# A nanobody against an HNH endonuclease

A proline ring, set in a loop near the target's C terminus, lay against CDR1 and CDR2 of the starting nanobody. The target was an HNH endonuclease from Hyphomicrobiales. Every complex described here was a model, and every binding outcome a prediction from such models rather than a measurement.

Target sequence: MTQSLDEILEILREAINTRKQVTGMSNNYYREFCPHVLGRKGNAWHVHVWQFAGESERGGIPDWRCYDLANLYQLKLRDGDWQRGHTKGLGSQTCVKIIDTVVAPEFAAVIRSY

Starting binder: QVQLVESGGGLVQAGGSLRLSCAASGRTFGILFTGWFRQAPGKEREFVAVVTGGNGLTDYAHSVKGRFTISRDNAKNTVYLQMNSLKPEDTAVYYCAVLERFNADLEFDYWGQGTQVTVSS

The two are predicted to dock like this:
Amino acid sequence: MTQSLDEILEILREAINTRKQVTGMSNNYYREFCPHVLGRKGNAWHVHVWQFAGESERGGIPDWRCYDLANLYQLKLRDGDWQRGHTKGLGSQTCVKIIDTVVAPEFAAVIRSY
Amino acid sequence: QVQLVESGGGLVQAGGSLRLSCAASGRTFGILFTGWFRQAPGKEREFVAVVTGGNGLTDYAHSVKGRFTISRDNAKNTVYLQMNSLKPEDTAVYYCAVLERFNADLEFDYWGQGTQVTVSS
Repeated sequence: MTQSLDEILEILREAINTRKQVTGMSNNYYREFCPHVLGRKGNAWHVHVWQFAGESERGGIPDWRCYDLANLYQLKLRDGDWQRGHTKGLGSQTCVKIIDTVVAPEFAAVIRSY
Repeated sequence: QVQLVESGGGLVQAGGSLRLSCAASGRTFGILFTGWFRQAPGKEREFVAVVTGGNGLTDYAHSVKGRFTISRDNAKNTVYLQMNSLKPEDTAVYYCAVLERFNADLEFDYWGQGTQVTVSS
């Protein structure tokens, strides 16, 4: 199945905005993930995600990943538990420099405890 | 390193309006959330409003919903809090803060020094 960049962007935006899981391929590995931040780094589109299942060359699932949209295909939305991820990994996300979409602040309720 | 400077606080009568500004400088790319918080004397600091980078989604504390509006001007690296229908219980020091990390703890990374808002009856 060939997906255009626009189709991939719409799937990722919907997943972020409605907190859906995504399944699909990145660099020929099957992935299951919750995307959190979509945007650009230079001229390339990237997505910062919490990969909670599937495969990775390096192992270490679940973990944060930065996918280049040029390497994504066969993406599908899926209902399921939203996973926020953990603090392990990068303190500041560096995957995306120009932000298109960030997951809605479910954090507003958590922020109130601050 | 991000530096945040709040402005626009002051004294206003109940029912009045103020607009707070939070100007960011330094490394401002990659900011996920910008939020407003407030702390009244003798109380814990509490959440007021938040806006997401890029897509501009917002959320509010229940006590201010419908009265306060958070917005962004990306060209100026500035976030605003429009406060309408102010009440004496809105009296507090208002802080802006930014979050760059995506984690379950959601501790905001950088904070401004605050601006006083006083609402008289």

That proline was the target's Pro105, part of a largely nonpolar surface running from Ile99 to Tyr114. Residues are numbered sequentially along each chain, not by an antibody scheme. Each mutant was made from, and compared with, the template: the best design up to that point.

## 1. Binder positions 32 and 53

With threonine in place of Leu32 and leucine in place of Gly53, computed binding went down sharply. Leu32, in CDR1, had rested on the target's Val37, Gln93 and Ile99, while Gly53, in CDR2, grazed its Ile99 and Val102. The mutant had no reliable pose. Threonine may have covered the greasy patch poorly, or leucine may have crowded it. The starting design remained the template.

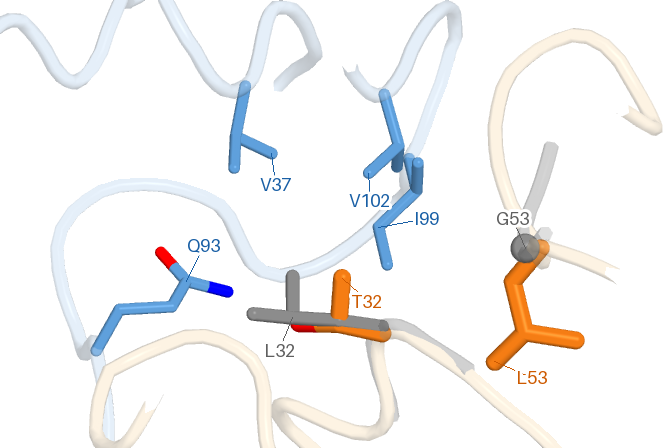
Thr32 and Leu53 laid onto the template's pose by target Val37, Gln93, Ile99 and Val102, with old side chains gray, new ones orange and target residues blue. Each close-up shows one of several predicted models, with close polar atoms joined by dashes; some don't hold up in repeat predictions, and the text doesn't count them.

## 2. Binder positions 30 and 107

Aspartate in place of both Gly30 and Glu107 ranked lower. Gly30, in CDR1, had brushed the target's Lys97 and Ile99, and Glu107, in CDR3, had lain against its Tyr114. No pose was dependable enough to show whether the added charge or the shortened side chain was responsible. Neither change was kept.

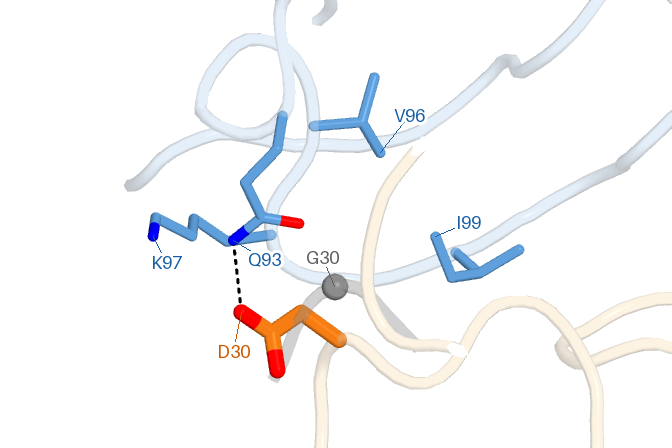
Aspartate in place of Gly30, near target Gln93, Val96, Lys97 and Ile99.

## 3. Binder positions 32 and 52

Phenylalanine in place of Leu32, together with valine in place of Thr52, was predicted to be very harmful. Thr52, in CDR2, had sat on the target's Val102 and Pro105. Valine is about the same size but lacks the hydroxyl, while a rigid ring at 32 may have fitted badly between the target's Val37 and Ile99. The placement was too uncertain to tell, and the template stood.

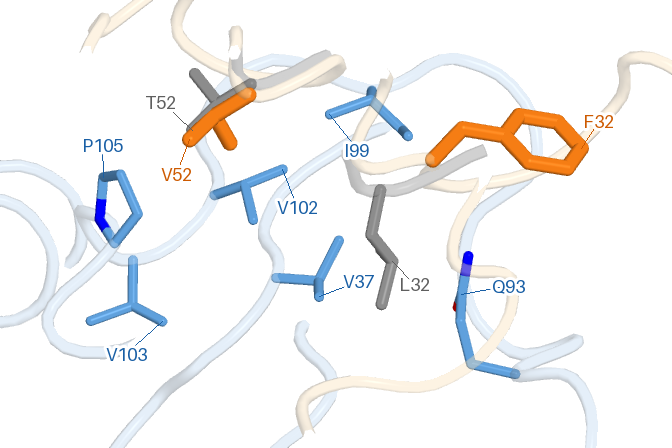
Phe32 and Val52 on the template's pose, with target Val37, Ile99, Val102 and Pro105.

## 4. Binder positions 59 and 100

Leucine in place of Asp59 and aspartate in place of Glu100 sent computed binding down. Asp59, in CDR2, had made no lasting contact, and Glu100, in CDR3, only skimmed the target's Gln93. Such sparse contacts did not explain the loss, and the mutant could not be placed with confidence. It was set aside.

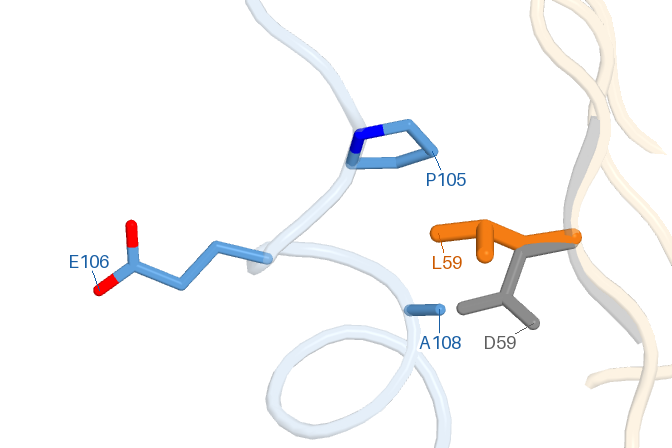
Leucine in place of Asp59 on the template's pose, beside target Pro105, Glu106 and Ala108.

## 5. Binder positions 101 and 102

Asparagine in place of Arg101 and leucine in place of Phe102 were predicted to be harmless, leaving the rank about level. Both original CDR3 residues had met the target only lightly. Asn101 now leaned on and hydrogen-bonded to the target's Ser92, and Leu102 settled against its Val37, His48 and Trp64. These closer contacts brought no computed gain, so the template was unchanged.

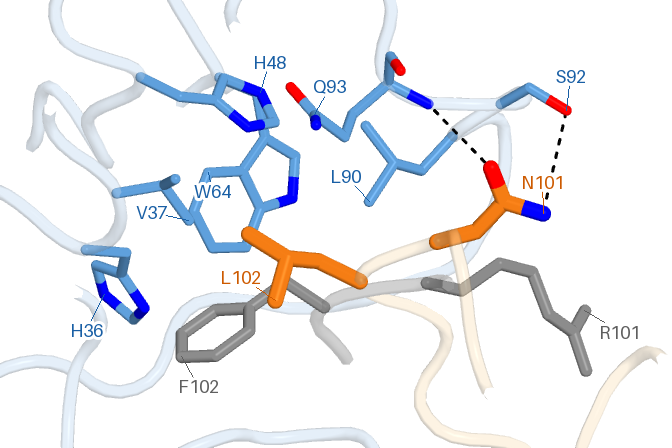
Asn101 and Leu102 among target Val37, His48, Trp64 and Ser92.

## 6. Binder positions 55 and 101

The mutant with isoleucine in place of Asn55 and leucine in place of Arg101 ranked far lower. Asn55, in CDR2, had lain on the target's Thr101 and hydrogen-bonded to the backbone of its Val102, which an isoleucine side chain cannot do. That was a plausible cause, though no trustworthy pose emerged and Leu101 may have contributed. Both changes were dropped.

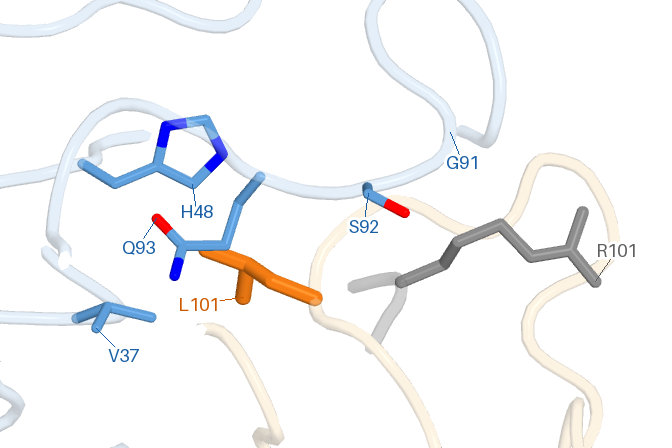
Leucine in place of Arg101 on the template's pose, near target Gly91, Ser92 and Gln93.

## 7. Binder positions 55 and 106

Computed binding went down with aspartate in place of Asn55 and alanine in place of Leu106. Aspartate keeps asparagine's shape but cannot donate a hydrogen bond, and it would bring a like charge near the target's Asp100. Alanine at 106, in CDR3, would give up most of the side chain that had covered the target's Val110. Either could have mattered in this poorly defined complex, and neither was retained.

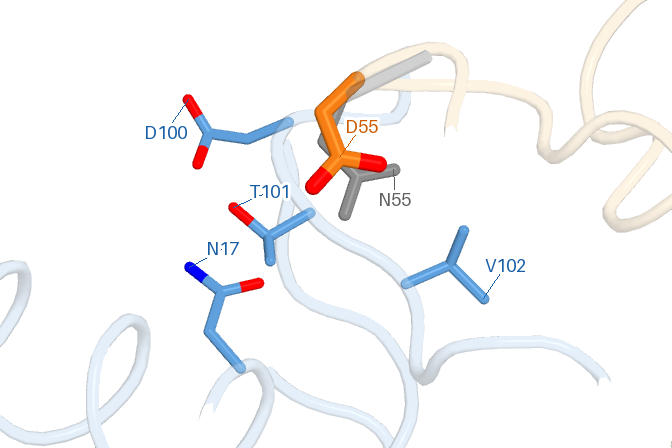
Aspartate in place of Asn55, with target Asn17, Asp100, Thr101 and Val102.

## 8. Binder positions 32 and 57

Tyrosine in place of Leu32 and proline in place of Leu57 drove computed binding steeply down. Leu57, in CDR2, had rested on the target's Ala104, and proline could have bent that loop. Tyrosine, like phenylalanine before it, may have been too bulky at 32. No firm pose was available to check either idea, and the template stayed.

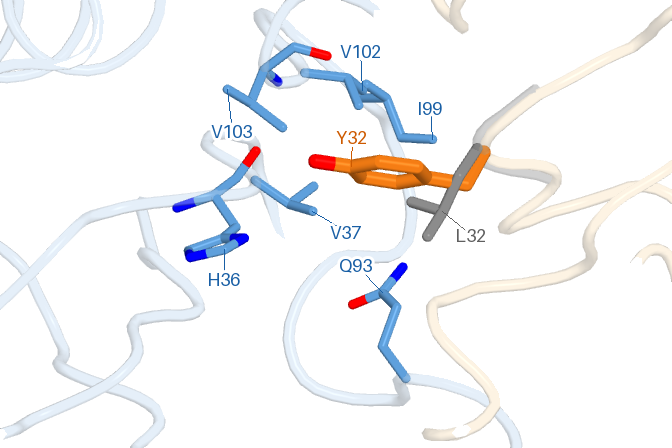
Tyrosine in place of Leu32 on the template's pose, amid target Val37, Gln93, Ile99 and Val102.

## 9. Binder positions 54 and 102

Glutamate in place of Gly54, paired with leucine in place of Phe102, ranked much lower. Leu102 had been tolerated in mutant 5, albeit alongside Asn101, so suspicion fell on the glutamate. Gly54, in CDR2, had grazed the target's Ile99 and Asp100, where an acid might be repelled. The binder's position was unresolved, and the mutant was discarded.

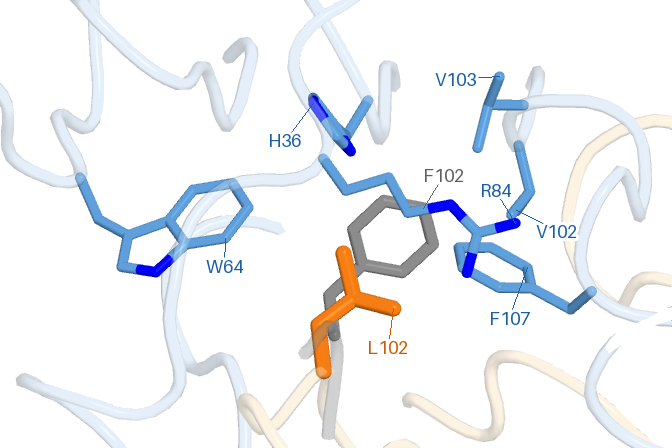
Leucine in place of Phe102 on the template's pose, by target His36, Trp64, Val102 and Val103.

## 10. Binder positions 54 and 104

Aspartate in place of Gly54 and tyrosine in place of Ala104 were predicted to be harmful. Ala104, in CDR3, had no persistent partner on the target. This mutant also lacked a credible pose and was not kept. A second loss with an acid at 54 suggested repulsion from the target's Asp100, or a need for glycine's flexibility, though the tyrosine could not be cleared.

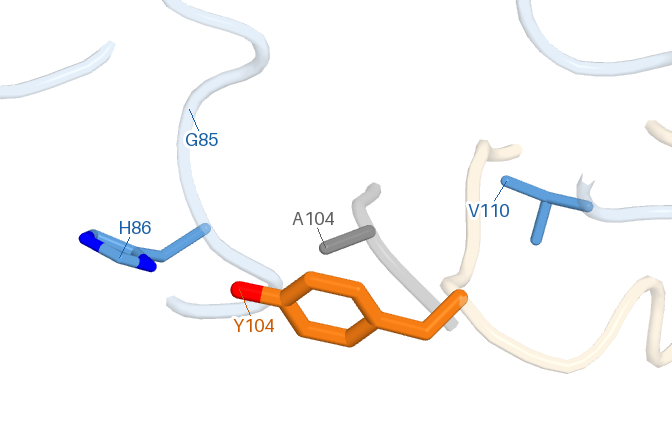
Tyrosine in place of Ala104 on the template's pose, near target Gly85, His86 and Val110.

## 11. Binder positions 29 and 30

With isoleucine in place of Phe29 and arginine in place of Gly30, the design ranked lower. Both CDR1 residues had just reached the target's Lys97, which might repel an arginine. Yet aspartate at 30 had also accompanied a loss, so giving up glycine was the simpler shared explanation. The pose was again uncertain, and the starting design remained the template.

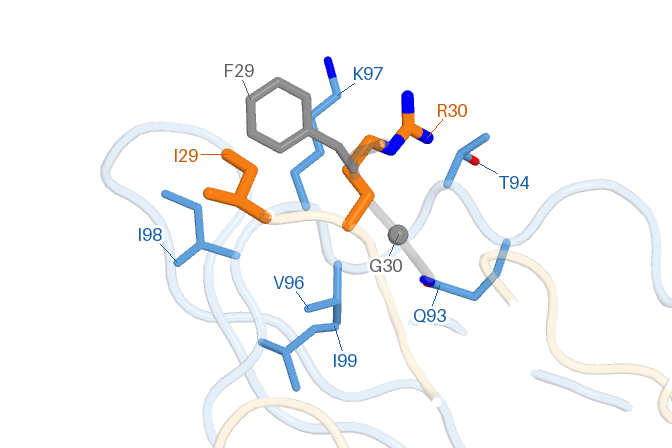
Ile29 and Arg30 alongside target Lys97, Ile98 and Ile99.

## 12. Binder positions 104 and 106

With proline in place of Ala104 and tyrosine in place of Leu106, computed binding went up. Where alanine had made no steady contact, Pro104 nestled against the target's Trp64, His86 and Thr87. Tyr106 kept leucine's contact with the target's Val110 and also reached its Ala108. Proline may have stiffened CDR3 while the broader ring covered more nonpolar surface, but their shares could not be separated. This mutant became the template.

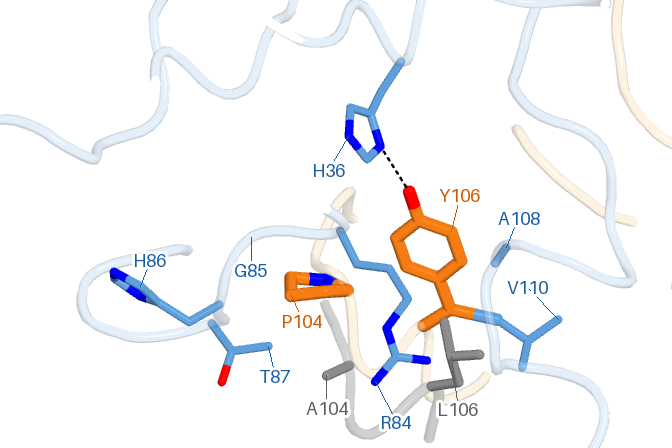
Pro104 and Tyr106 with target His86, Thr87, Ala108 and Val110.

## 13. Binder positions 32 and 103

Isoleucine in place of Leu32 and tyrosine in place of Asn103 ranked below the new template. Tyr103, in CDR3, turned light touches into packing on the target's Thr87, Leu90 and Trp64, and hydrogen-bonded to the tryptophan. However, Ile32 left the target's Val37 and Ile99 for its Gln93 and Val102. The binder's Phe102 and Pro104 also shifted, losing the target's His48 and Trp64 respectively. These displacements may have outweighed the new contacts, and neither change was kept.

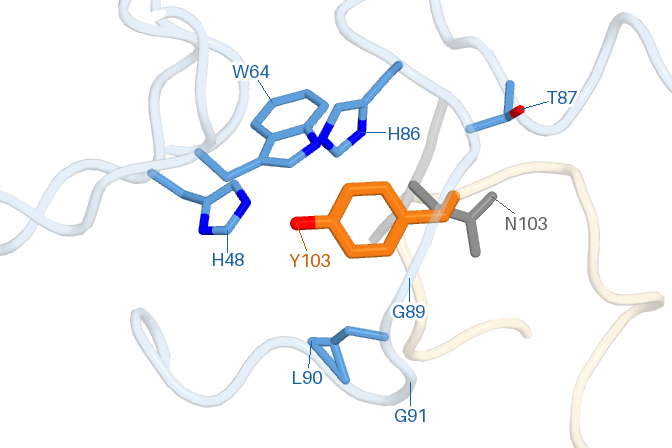
Tyrosine in place of Asn103, among target Trp64, Thr87 and Leu90.

## 14. Binder positions 101 and 103

Threonine in place of Arg101 and serine in place of Asn103 brought computed binding down. In this template, Arg101 had lain along the target's Gly91 and Ser92, whereas both shorter replacements only skimmed the surface. The binder's Tyr106 gained the target's Thr87, but its Leu32 lost the target's Ile99, and its Phe102 and Pro104 left the target's Trp64. The interface appeared to have loosened, and the template was retained.

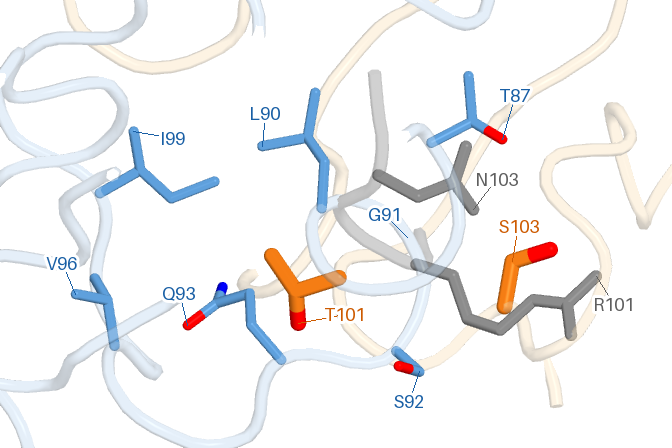
Thr101 and Ser103 near target Leu90, Gly91, Ser92 and Gln93.

## 15. Binder positions 59 and 107

Valine in place of Asp59 and arginine in place of Glu107 were predicted to be helpful. In the template, Asp59 had pressed against the target's Glu106, a like charge; Val59 instead rested on its Ala108. Glu107 had by then only brushed the target's Arg112, whereas Arg107 lay on its Tyr114. The binder's Phe102 lost the target's His48.

Relief of repulsion and arginine's affinity for aromatic rings were both plausible reasons for the computed gain. Removing Asp59 had not sufficed in mutant 4, though that involved leucine, another partner change and an earlier template. Both changes were carried forward.

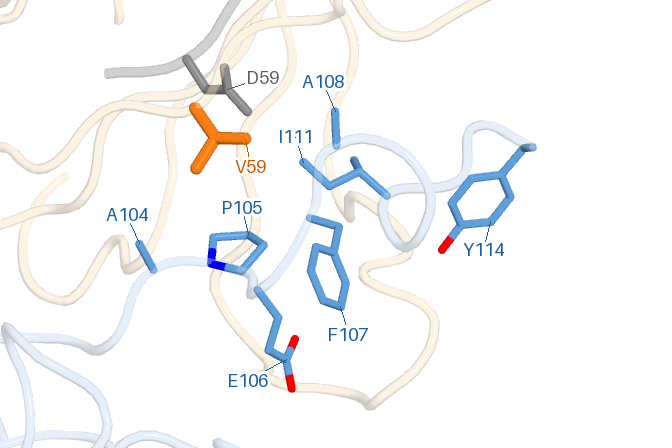
Valine in place of Asp59, beside target Glu106, Phe107 and Ala108.

## 16. Binder positions 33 and 104

Leucine in place of Phe33 and valine in place of Pro104 ranked far lower. Phe33, in CDR1, had covered the target's Val102 and Pro105. Pro104 had rested on the target's His86 and Thr87, its backbone hydrogen-bonded to the target's Arg84. Losing either ring could have cost packing, and losing proline could have slackened CDR3, but no convincing pose was found. The template stood.

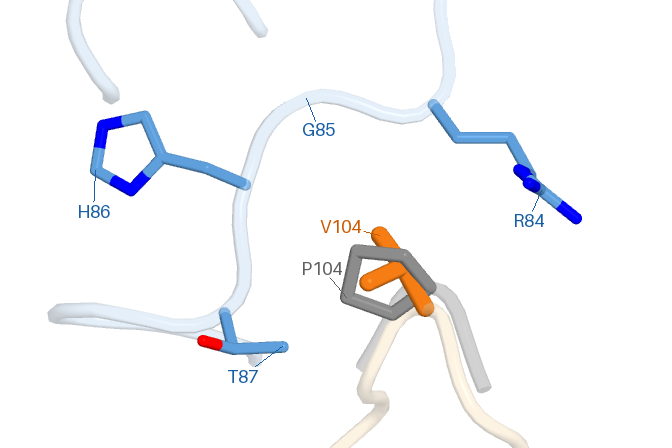
Valine in place of Pro104 on the template's pose, with target Arg84, Gly85, His86 and Thr87.

## 17. Binder positions 29 and 32

Asparagine in place of Phe29 and methionine in place of Leu32 ranked higher. Phe29 had merely grazed the target's Lys97; Asn29 lay on its Ile98 and formed a backbone-to-backbone hydrogen bond with its Ile99. Met32 kept leucine's partners, the target's Val37, Ile99 and Val102. Its flexible, unbranched chain may have let CDR1 settle against that strand, though neither change was tested alone. Both were kept.

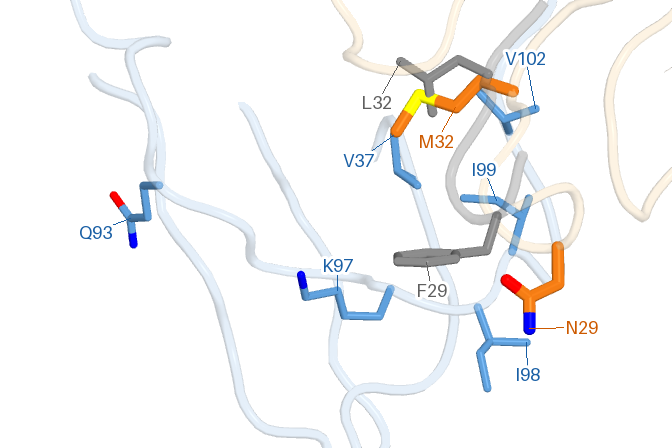
Asn29 and Met32 against target Val37, Ile98, Ile99 and Val102.

## The resulting design

Mutant 17 was the best overall, with computed binding far above the start and a moderately confident interface. It carried Asn29, Met32, Val59, Pro104, Tyr106 and Arg107.

Final binder: QVQLVESGGGLVQAGGSLRLSCAASGRTNGIMFTGWFRQAPGKEREFVAVVTGGNGLTVYAHSVKGRFTISRDNAKNTVYLQMNSLKPEDTAVYYCAVLERFNPDYRFDYWGQGTQVTVSS

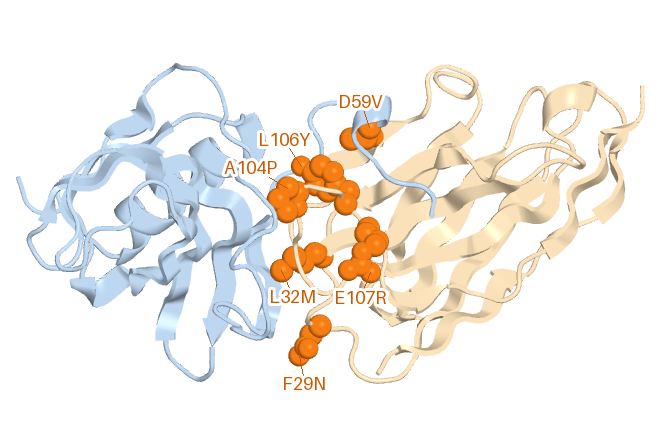
The whole final complex, with the target pale blue, the binder pale orange and side chains that differ from the start as orange spheres.

## What this target wants from a binder

The predictions favored nonpolar cover for the target's Val37, Ile99, Val102 and Pro105, supplied by a flexible aliphatic chain at binder position 32 and phenylalanine at 33. Along the target's Ile99 to Val102 stretch, they favored hydrogen bonds to the backbone, from the binder's Asn29 main chain and from Asn55.

In CDR3, they favored proline at 104 against the target's His86 loop, an aromatic ring at 106 over its Val110, and arginine at 107 on its Tyr114. Binder position 59 did best with a small, uncharged side chain by the target's Phe107 and Ala108. The framework's Phe37 and Phe47 covered the target's Ile111 but were never varied.

The models argued against acids at binder positions 54, 55 and 59, near the target's Asp100 and Glu106. They also disfavored aromatic or beta-branched residues at 32, replacing the glycines at 30, 53 and 54, and shortening 101 and 103 together. Because all changes came in pairs, each single-position preference remained an inference.